# Substitutions in a minibinder against a HEPN domain protein

The starting design was a helical minibinder of 89 residues, set against a HEPN domain-containing protein from Gammaproteobacteria. All structures and binding outcomes here were predicted computationally, not measured.

Target: MSLEFYDELLKSERFCGSLGRLILMSGKLESALKSIVLTSSLKVRYNLRRAMLGQLVGSCKEHELVTDELSEILEFILDRRNYLTHNLYPLFNDEIEYTLLPKDNLHSDDAEYYFPKCVEELIAHIEYAIDYINKRN

Starting binder: MKKLEEFAKKNPRLGAFLKWVIDIALDFISEDEADELADDLIDIIENSELEDAKDDFEKVADKYEDNPEVRDKIRAFYSFYMFVKKKAR

Predicted structure:
Amino acid sequence: MSLEFYDELLKSERFCGSLGRLILMSGKLESALKSIVLTSSLKVRYNLRRAMLGQLVGSCKEHELVTDELSEILEFILDRRNYLTHNLYPLFNDEIEYTLLPKDNLHSDDAEYYFPKCVEELIAHIEYAIDYINKRN
Amino acid sequence: MKKLEEFAKKNPRLGAFLKWVIDIALDFISEDEADELADDLIDIIENSELEDAKDDFEKVADKYEDNPEVRDKIRAFYSFYMFVKKKAR
């Protein structure tokens, strides 16, 4: 995979917009989880103000601040977010598990088309988690 | 949606997500269509072999190609369903 691949994606408003939406939705989920930790009286071993999603999910699970239902979707979200934000290569090698999107069309030429669809799928999971949290509060 | 409530009792994790999908779908499709959607997805989960579930979910999602909000929630449900089933939890 060449640096020209990334240059092409940087020109795509659709691709960049989907990443922007993912960042914002992840931030919303982080804020919701921070609120759970804050209202629980739990004193975490990390800086809560600057906490990352992984730390928040880990603390909520370890200290049983969330139901099993919420815990399981949070595990999924954290795992899938890490794949999508740290390595575009899985989309081109058909390594993203559990998706309805076509895997055999995820060559570099198709990344601009299919990656945003993977992101919107994950955003739906994040929306579910946030709504679940909001209904419990 | 009597079948959905019964499914959710037996499958709390998947049922909670499916209820959320159907609640969102009601903003875009009729109650009758939403009830049919729920029944279709439950039938796949209860009756399809795991290897065939992808194709069966794709057929349901294809009905909603003109309703991205509903279609995308169906796709999200499939990926969570597979995650749950393959973790055996």
């Amino acid at each position: 995979m060449s640096l020209e691949f990334y240059d092409e994606l940087l020109k795509s408003e659709r691709f960049c917009g989907s990443l922007g939406r993912l960042i914002l939705m992840s931030g919303k989920l982080e804020s919701a989880l921070k609120s759970i930790v804050l209202t629980s009286s739990l004193k975490v071993r990390y800086n809560l103000r600057r906490a990352m999603l992984g730390q928040l999910v880990g603390s909520c699970k370890e200290h049983e601040l969330v139901t099993d239902e919420l815990s399981e979707i949070l595990e999924f979200i954290l795992d899938r977010r890490n794949y999508l934000t740290h390595n575009l290569y899985p989309l081109f090698n058909d390594e993203i598990e559990y998706t309805l999107l076509p895997k055999d069309n995820l060559h570099s030429d198709d990344a601009e088309y299919y990656f945003p669809k993977c992101v919107e799928e994950l955003i739906a999971h994040i929306e579910y988690a946030i709504d679940y949290i909001n209904k419990r509060n | 949606m009597k079948k959905l409530e019964e499914f959710a009792k037996k499958n709390p994790r998947l049922g909670a997500f499916l209820k959320w999908v159907i609640d969102i779908a009601l903003d875009f499709i009729s109650e009758d269509e939403a009830d049919e959607l729920a029944d279709d997805l439950i039938d796949i989960i209860e009756n399809s072999e795991l290897e065939d579930a992808k194709d069966d979910f794709e057929k349901v999602a294809d009905k909603y190609e003109d309703n991205p909000e509903v279609r995308d929630k169906i796709r999200a449900f499939y990926s969570f369903y597979m995650f749950v089933k393959k973790k055996a939890r």

The binder's helices 2 and 5 lay across two helical stretches of the target, Glu69 to Arg80 and Glu121 to Tyr132, where acidic residues mixed with aromatic ones. Binder helices 4 and 5 also met a target loop running from Tyr98 to Lys103. Each round modified the best design so far, the incumbent, and was judged against it.

## Round 1

Binder Trp20 went to Phe, Lys54 to Phe, Lys73 to Val and Lys86 to Arg. On the target, Trp20 had touched Ala124, Glu127 and Tyr128 and hydrogen-bonded to Asp131, while Lys73 had formed a salt bridge with Glu127. Lys54 and Lys86 had met target Leu100 and Tyr98, respectively.

The variant was predicted to bind far worse. It could not be placed reliably on the target, and no single substitution could be blamed.

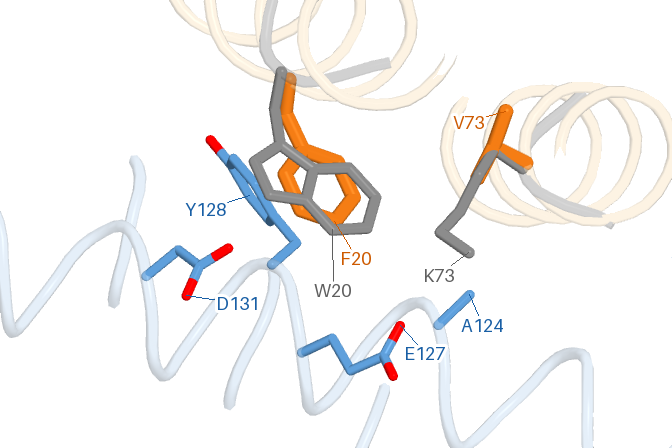
Trp20 to Phe and Lys73 to Val are overlaid on the earlier pose, with old side chains gray, new ones orange, and target Ala124, Glu127, Tyr128 and Asp131 blue. Each close-up shows one of several predicted models, with close polar atoms joined by dashes; some don't hold up in repeat predictions, and the text doesn't count them.

## Round 2

The binder took Lys54 to Gln, Lys73 to Glu, Arg75 to Val and Arg89 to Met. Lys54 and Arg75 had rested on target Leu100, Lys73 had paired with target Glu127, and Arg89 had no lasting contact.

Predicted binding was much worse, with no dependable pose. Putting an acid opposite Glu127 may have turned attraction into repulsion, though this was not tested alone.

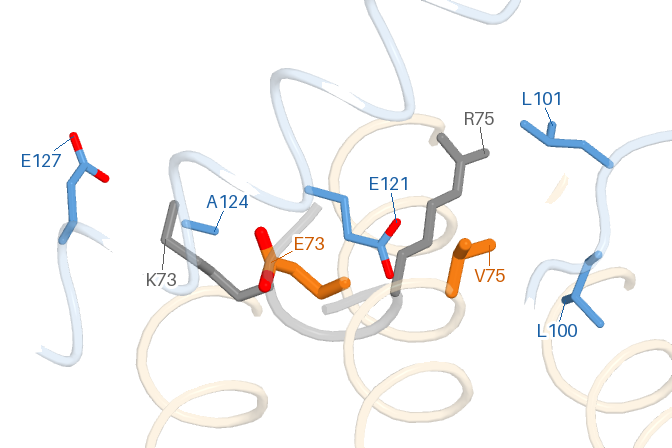
Arg75 to Val and Lys73 to Glu appear with target Leu100, Glu121, Ala124 and Glu127.

## Round 3

Tyr78 to Gln replaced a ring in binder helix 5 that had lain against target Tyr98, Thr99 and Leu100.

This design was predicted to bind worse. Gln78 found no steady partner, and binder Lys54, Phe57 and Glu58 all lost touch with Leu100. The ring probably helped hold the target loop where helix 4 could reach it.

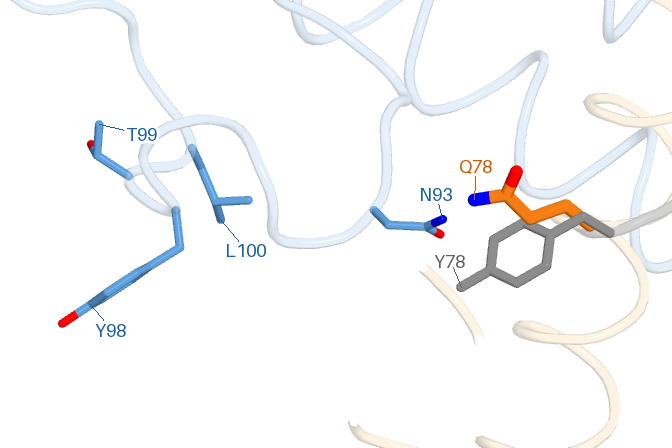
Tyr78 to Gln is shown beside target Tyr98, Thr99 and Leu100.

## Round 4

Further along helix 5, binder Phe83 went to Val. The phenylalanine had contacted target Glu75, Phe76 and Tyr98.

The prediction was for worse binding. Val83 kept Phe76 and Tyr98 but not Glu75, which also lost its salt bridge with binder Lys87. Packing against target Glu72 loosened too, although binder Asp72 picked up target Glu120. Valine was probably too small to span this part of the surface.

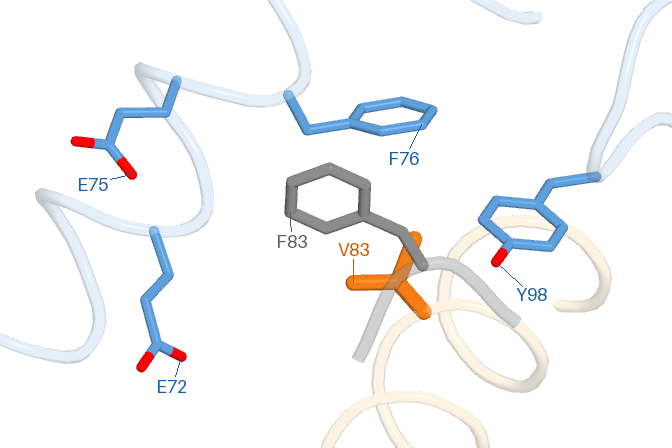
Phe83 to Val appears among target Glu72, Glu75, Phe76 and Tyr98.

## Round 5

Binder Lys54 went to Leu, Arg75 to Gln, Ala76 to Arg and Phe83 to Met. The first two had touched target Leu100, Ala76 had sat against target Glu121 and His125, and Phe83 against target Glu75, Phe76 and Tyr98.

Modelled binding was far worse, and no trustworthy complex emerged. Arginine may have been too long and polar for the alanine's place, but the other substitutions could have contributed.

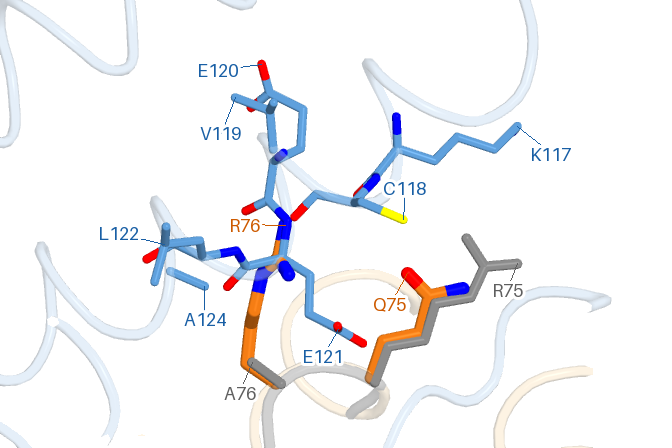
Ala76 to Arg and Arg75 to Gln are laid onto the earlier pose near target Lys117, Glu120, Glu121 and Ala124.

## Round 6

This round changed binder Ala16 to Arg, Lys54 to Met, Glu58 to Val and Ser79 to Ala. Ala16 had grazed target Glu69 and Tyr128, Lys54 and Glu58 had met target Leu100, and Ser79 had touched target Tyr98 while hydrogen-bonding to target His125.

The combination was predicted to bind worse. Arg16 reached target Tyr128 and Tyr132, and the Leu100 and Tyr98 contacts survived. However, Ala79 lacked the hydroxyl for His125, and binder Trp20 lost its hydrogen bond to target Asp131. These polar losses may have outweighed the new packing.

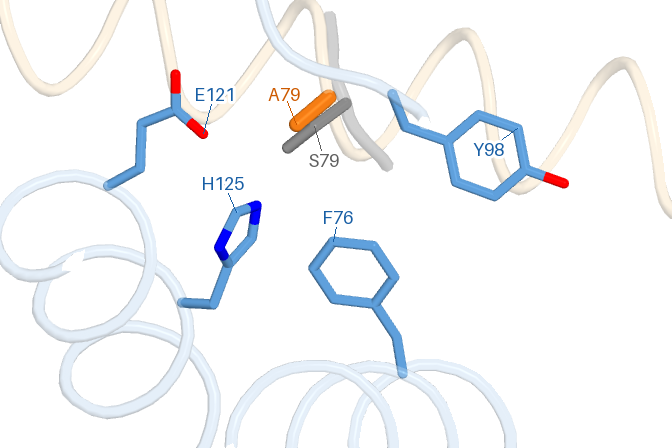
Ser79 to Ala is drawn with target Phe76, Tyr98, Glu121 and His125.

## Round 7

The binder substitutions were Phe57 to Tyr, Ile74 to Val, Ala76 to Asp and Phe80 to Trp. Phe57 had touched target Leu100, Ala76 target Glu121 and His125, and Phe80 target Glu72 and Ile73. Ile74 had no stable contact.

Binding was predicted to be much worse, and the pose was uncertain. An aspartate beside Glu121 or crowding by the larger Trp80 could each have played a part.

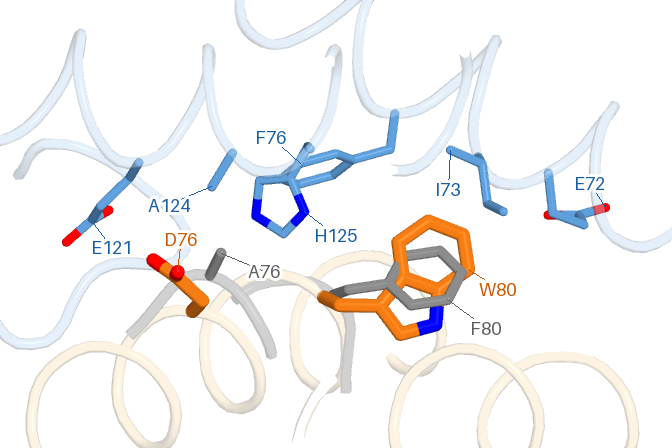
Phe80 to Trp and Ala76 to Asp appear with target Glu72, Ile73, Glu121 and His125.

## Round 8

Binder Phe17 went to Leu, Lys54 to Trp, Phe57 to Asp and Ala76 to Gly. Phe17 had leaned on target His125 and Tyr128, Lys54 and Phe57 on target Leu100, and Ala76 on target Glu121 and His125.

The result was far worse predicted binding, without a reliable placement. Possible causes included the lost phenyl rings, a charge against Leu100, and glycine's tendency to loosen a helix.

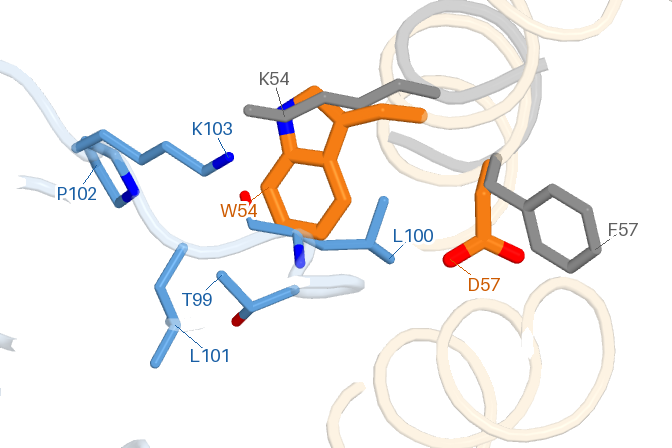
Lys54 to Trp and Phe57 to Asp are superimposed on the earlier pose beside target Thr99 through Lys103.

## Round 9

Pro12 to His altered a residue in binder helix 2 that had only brushed target Glu69.

The variant was predicted to bind about as well as the incumbent and was not kept. Histidine made the same glancing contact, suggesting that this position lay at the rim of the interface.

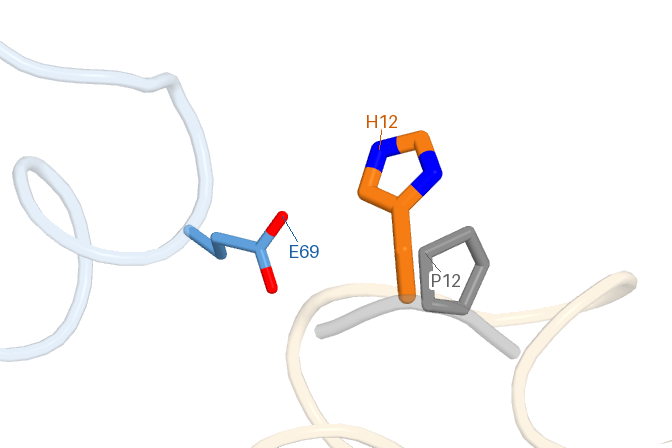
Pro12 to His is shown near target Glu69.

## Round 10

Binder Trp20, in helix 2, went to Ile. Its indole had covered target Ala124, Glu127 and Tyr128 and hydrogen-bonded to target Asp131.

This substitution alone made predicted binding far worse and left no credible pose. A short, branched side chain presumably could not replace the ring's broad surface, and it had no hydrogen bond donor.

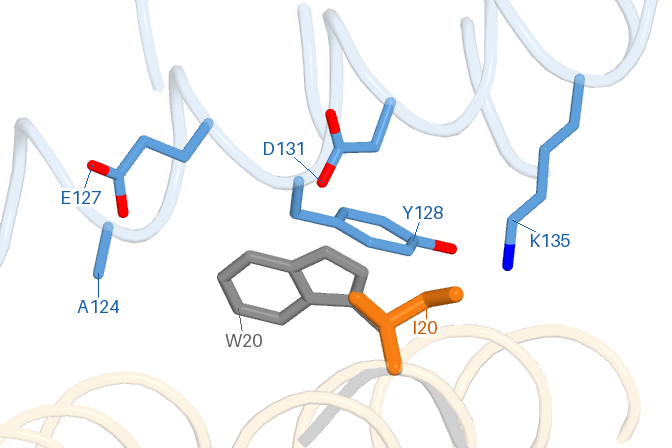
Trp20 to Ile is overlaid on the earlier pose with target Ala124, Glu127, Tyr128 and Asp131.

## Round 11

Binder Phe83, which had contacted target Glu75, Phe76 and Tyr98, went to Trp.

The design was predicted to bind better and became the incumbent. Trp83 kept those partners and added target Glu72. Nearby, binder Lys86 gained a salt bridge to target Glu97 and a hydrogen bond to Tyr98. The larger ring seemed to fill the space between target helix and loop more fully, consistent with valine's poorer showing.

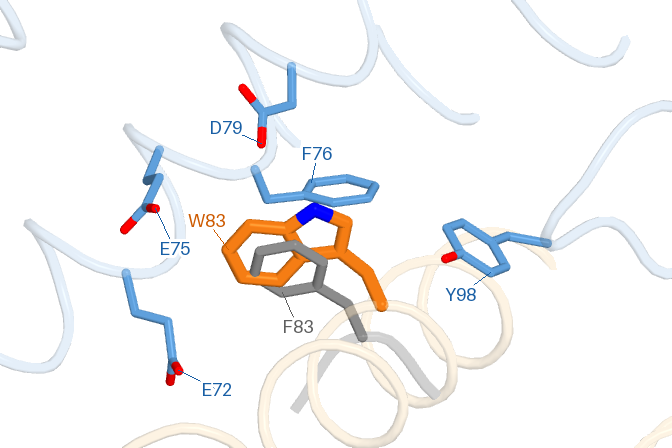
Phe83 to Trp appears among target Glu72, Glu75, Phe76, Asp79 and Tyr98.

## Round 12

Ala16 to Leu lengthened a side chain in binder helix 2 that had scarcely reached target Glu69 and Tyr128.

Predicted binding was better, so Leu16 was carried forward with Trp83. It settled against Glu69, while binder Trp20 exchanged its hydrogen bond to target Asp131 for packing. Binder Lys86 lost its new salt bridge, and binder Pro12 slipped off Glu69. Leucine's reach toward the glutamate's nonpolar stem may have outweighed those losses.

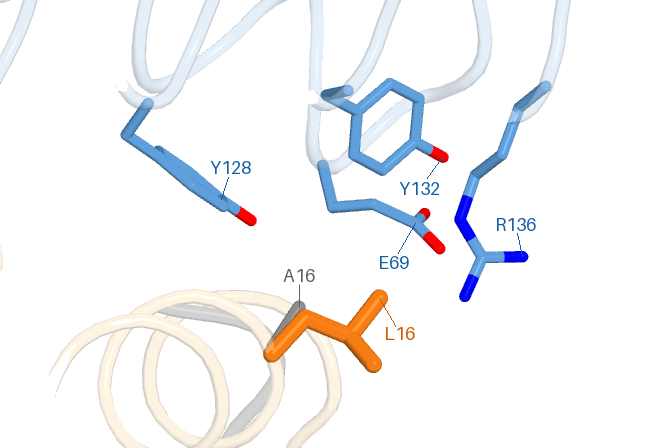
Ala16 to Leu is drawn with target Glu69, Tyr128, Tyr132 and Arg136.

## Round 13

Binder Arg13 went to Thr, Lys54 to Arg, Arg75 to Gln and Ala76 to Pro. In the incumbent, Arg13 had touched target Glu69 and paired with target Glu72, while Lys54 had touched target Leu100 and paired with target Asp104. Arg75 had met target Leu100, Leu101 and Glu121, and Ala76 target Glu121 and His125.

This variant was predicted to bind better, and all four substitutions were kept. Arg54 hydrogen-bonded to the target backbone at Thr99, Leu100 and Leu101 and lay against Leu100 and Lys103. Pro76 added target Ala124, Thr13 still touched Glu72, and Gln75 retained Leu100 and Glu121. Binder Ser79 switched its hydrogen bonding from His125 to Glu121 and the backbone of target Tyr98.

Arginine's multiple donors plausibly suited the exposed loop backbone, and proline added compact packing, but neither effect was isolated.

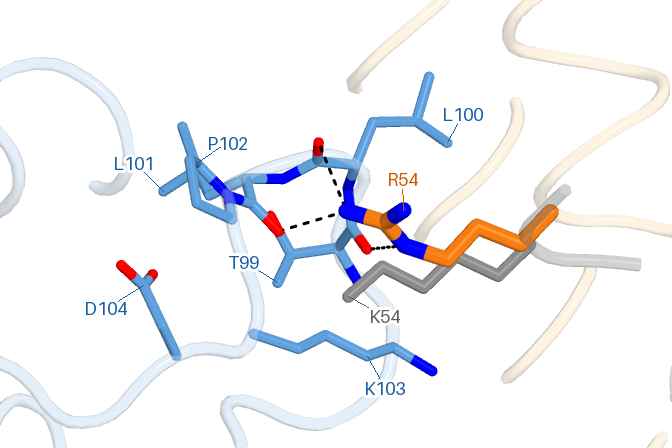
Lys54 to Arg is shown beside target Thr99 through Asp104.

## Round 14

Binder Pro76, which had nestled against target Glu121, Ala124 and His125, went to Lys.

Computed binding became far worse. Lys76 kept a backbone hydrogen bond to His125 but no longer packed against it, and binder Ser79 reverted to His125 as its partner. New polar contacts elsewhere did not compensate. Despite the nearby acids, the site seemed too confined for a long, charged side chain.

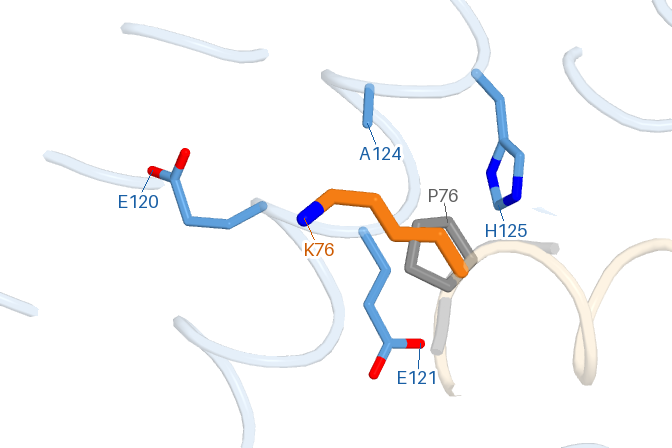
Pro76 to Lys appears with target Glu120, Glu121, Ala124 and His125.

## Round 15

Asn11 to Glu changed a binder loop residue with no persistent target contact.

Predicted binding was essentially unchanged, and the incumbent stayed. Glu11 found no partner either, so its charge was probably too distant to matter.

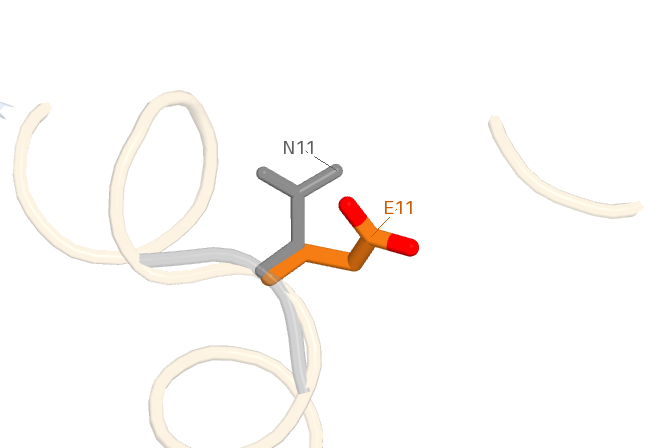
Asn11 to Glu is shown with no target residue close enough to draw.

## Round 16

The binder took Lys9 to Glu, Asp27 to Glu, Pro76 to Ile and Trp83 to Phe. The first two had made no steady contact. Pro76 had touched target Glu121, Ala124 and His125, and Trp83 target Glu75, Phe76 and Tyr98.

The variant was predicted to bind about equally well and was not adopted. Ile76 preserved proline's contacts, while Phe83 kept tryptophan's and added target Asp79. The contacts did not explain why undoing round 11 had no net cost; the other substitutions may have offset it.

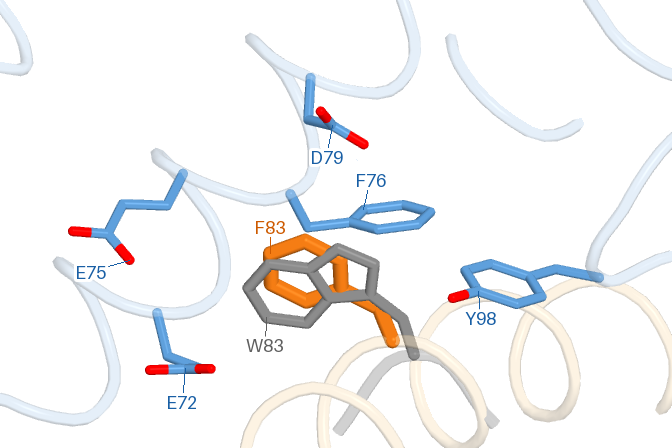
Trp83 to Phe is drawn among target Glu75, Phe76, Asp79 and Tyr98.

## Round 17

Binder Pro12 went to Ala, Phe57 to Glu, Gln75 to Glu and Pro76 to Lys. Pro12 had again been touching target Glu69, Phe57 target Leu100, Gln75 target Leu100 and Glu121, and Pro76 target Glu121, Ala124 and His125.

Much worse binding was predicted. Ala12 kept its contact, but neither new glutamate held Leu100, and binder Arg54 lost much of its grip on the loop. Acids probably suited that leucine poorly, although Lys76 alone had already caused a large predicted loss.

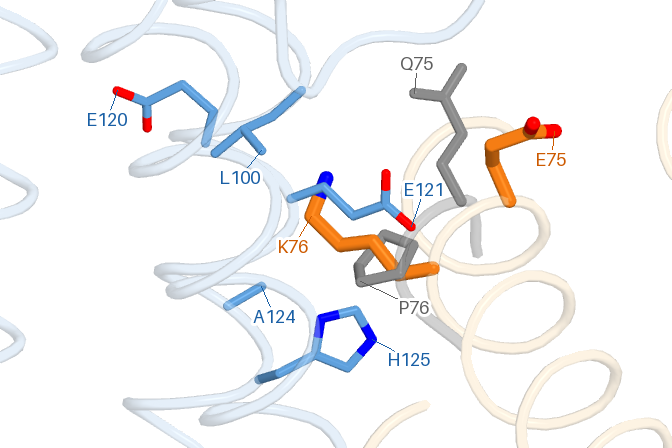
Pro76 to Lys and Gln75 to Glu appear with target Leu100, Glu121, Ala124 and His125.

## Round 18

Trp20 to Ile was tried in the current incumbent, where the binder's tryptophan had spanned target Ala124, Glu127, Tyr128 and Asp131.

Once more, the variant was predicted to bind far worse. Ile20 reached only Tyr128, binder Phe17 lost its backbone hydrogen bond to that residue, and binder Pro76 came away from Ala124. The indole apparently supported neighbouring contacts as well as making its own.

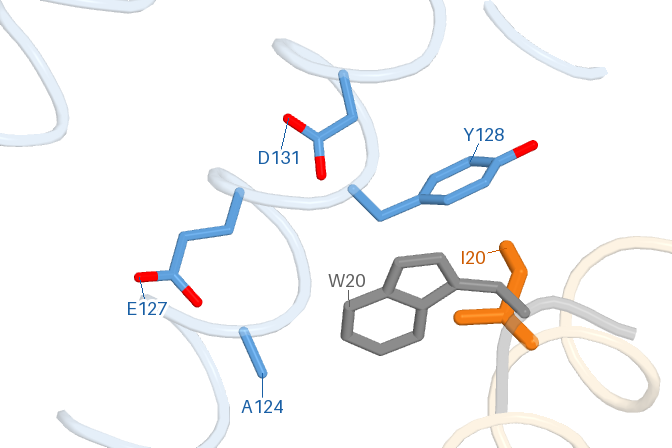
Trp20 to Ile is shown against target Ala124, Glu127, Tyr128 and Asp131.

## Round 19

In binder helix 5, Gln75 went to Met, Pro76 to Glu, Met82 to Arg and Lys86 to Ser. Gln75 had contacted target Leu100 and Glu121, Pro76 target Glu121, Ala124 and His125, and the other two target Tyr98.

Modelled binding was far worse, with no convincing arrangement of the pair. A charge at position 76 was a reasonable suspect, though changes around Tyr98 may also have mattered.

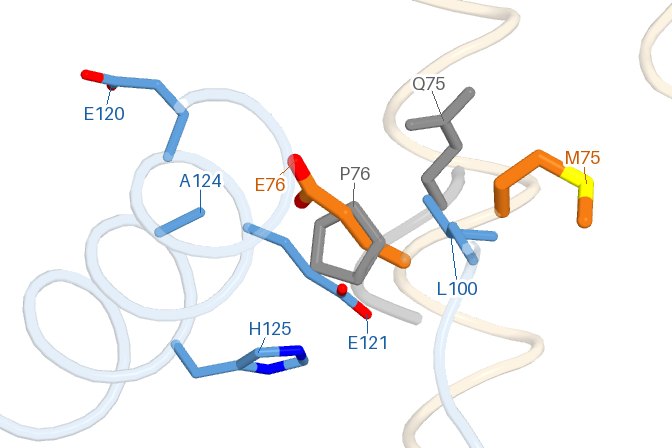
Pro76 to Glu and Gln75 to Met are laid onto the earlier pose near target Leu100, Glu121, Ala124 and His125.

## The best design and what the target favored

The round 13 design finished as the incumbent and was predicted to bind far better than the start, with a confidently modelled interface. It carried Arg13 to Thr, Ala16 to Leu, Lys54 to Arg, Arg75 to Gln, Ala76 to Pro and Phe83 to Trp.

Final binder: MKKLEEFAKKNPTLGLFLKWVIDIALDFISEDEADELADDLIDIIENSELEDARDDFEKVADKYEDNPEVRDKIQPFYSFYMWVKKKAR

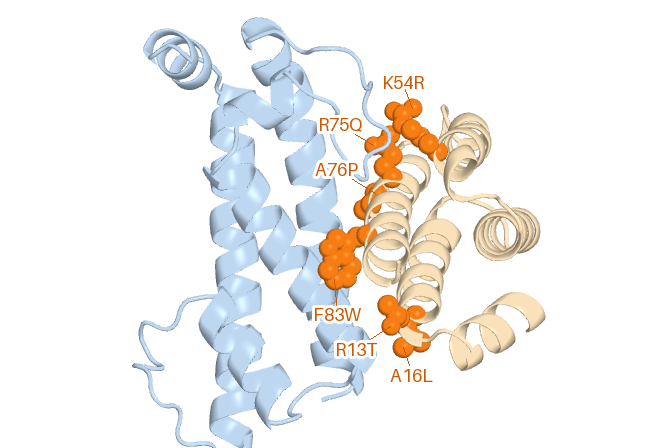
The final complex shows the target in pale blue and the binder in pale orange, with side chains that differ from the start as orange spheres.

Although the site was rich in acids, the predictions most clearly favored aromatic packing. The binder relied on Trp20 over target Ala124, Glu127, Tyr128 and Asp131, and on Tyr78 against target Tyr98 through Leu100. Binder position 83 called for a ring beside target Phe76 and Tyr98, with Trp ahead of Phe when tested alone. Smaller, nonaromatic replacements lowered predicted binding at all three positions.

The predictions also favored binder Leu16 against target Glu69, and a nonpolar residue such as Pro, Ala or Ile at binder position 76, facing target Glu121 and His125. In the best design, binder Phe57 covered target Leu100 while binder Arg54 and Ser79 hydrogen-bonded to the target loop's backbone, though these three were only ever changed in groups.

Besides shrinking the aromatic anchors, the main thing to avoid was charge at binder position 76: every variant carrying one, of either sign, was predicted to bind far worse. More tentatively, the predictions also disfavored acidic side chains facing target Leu100.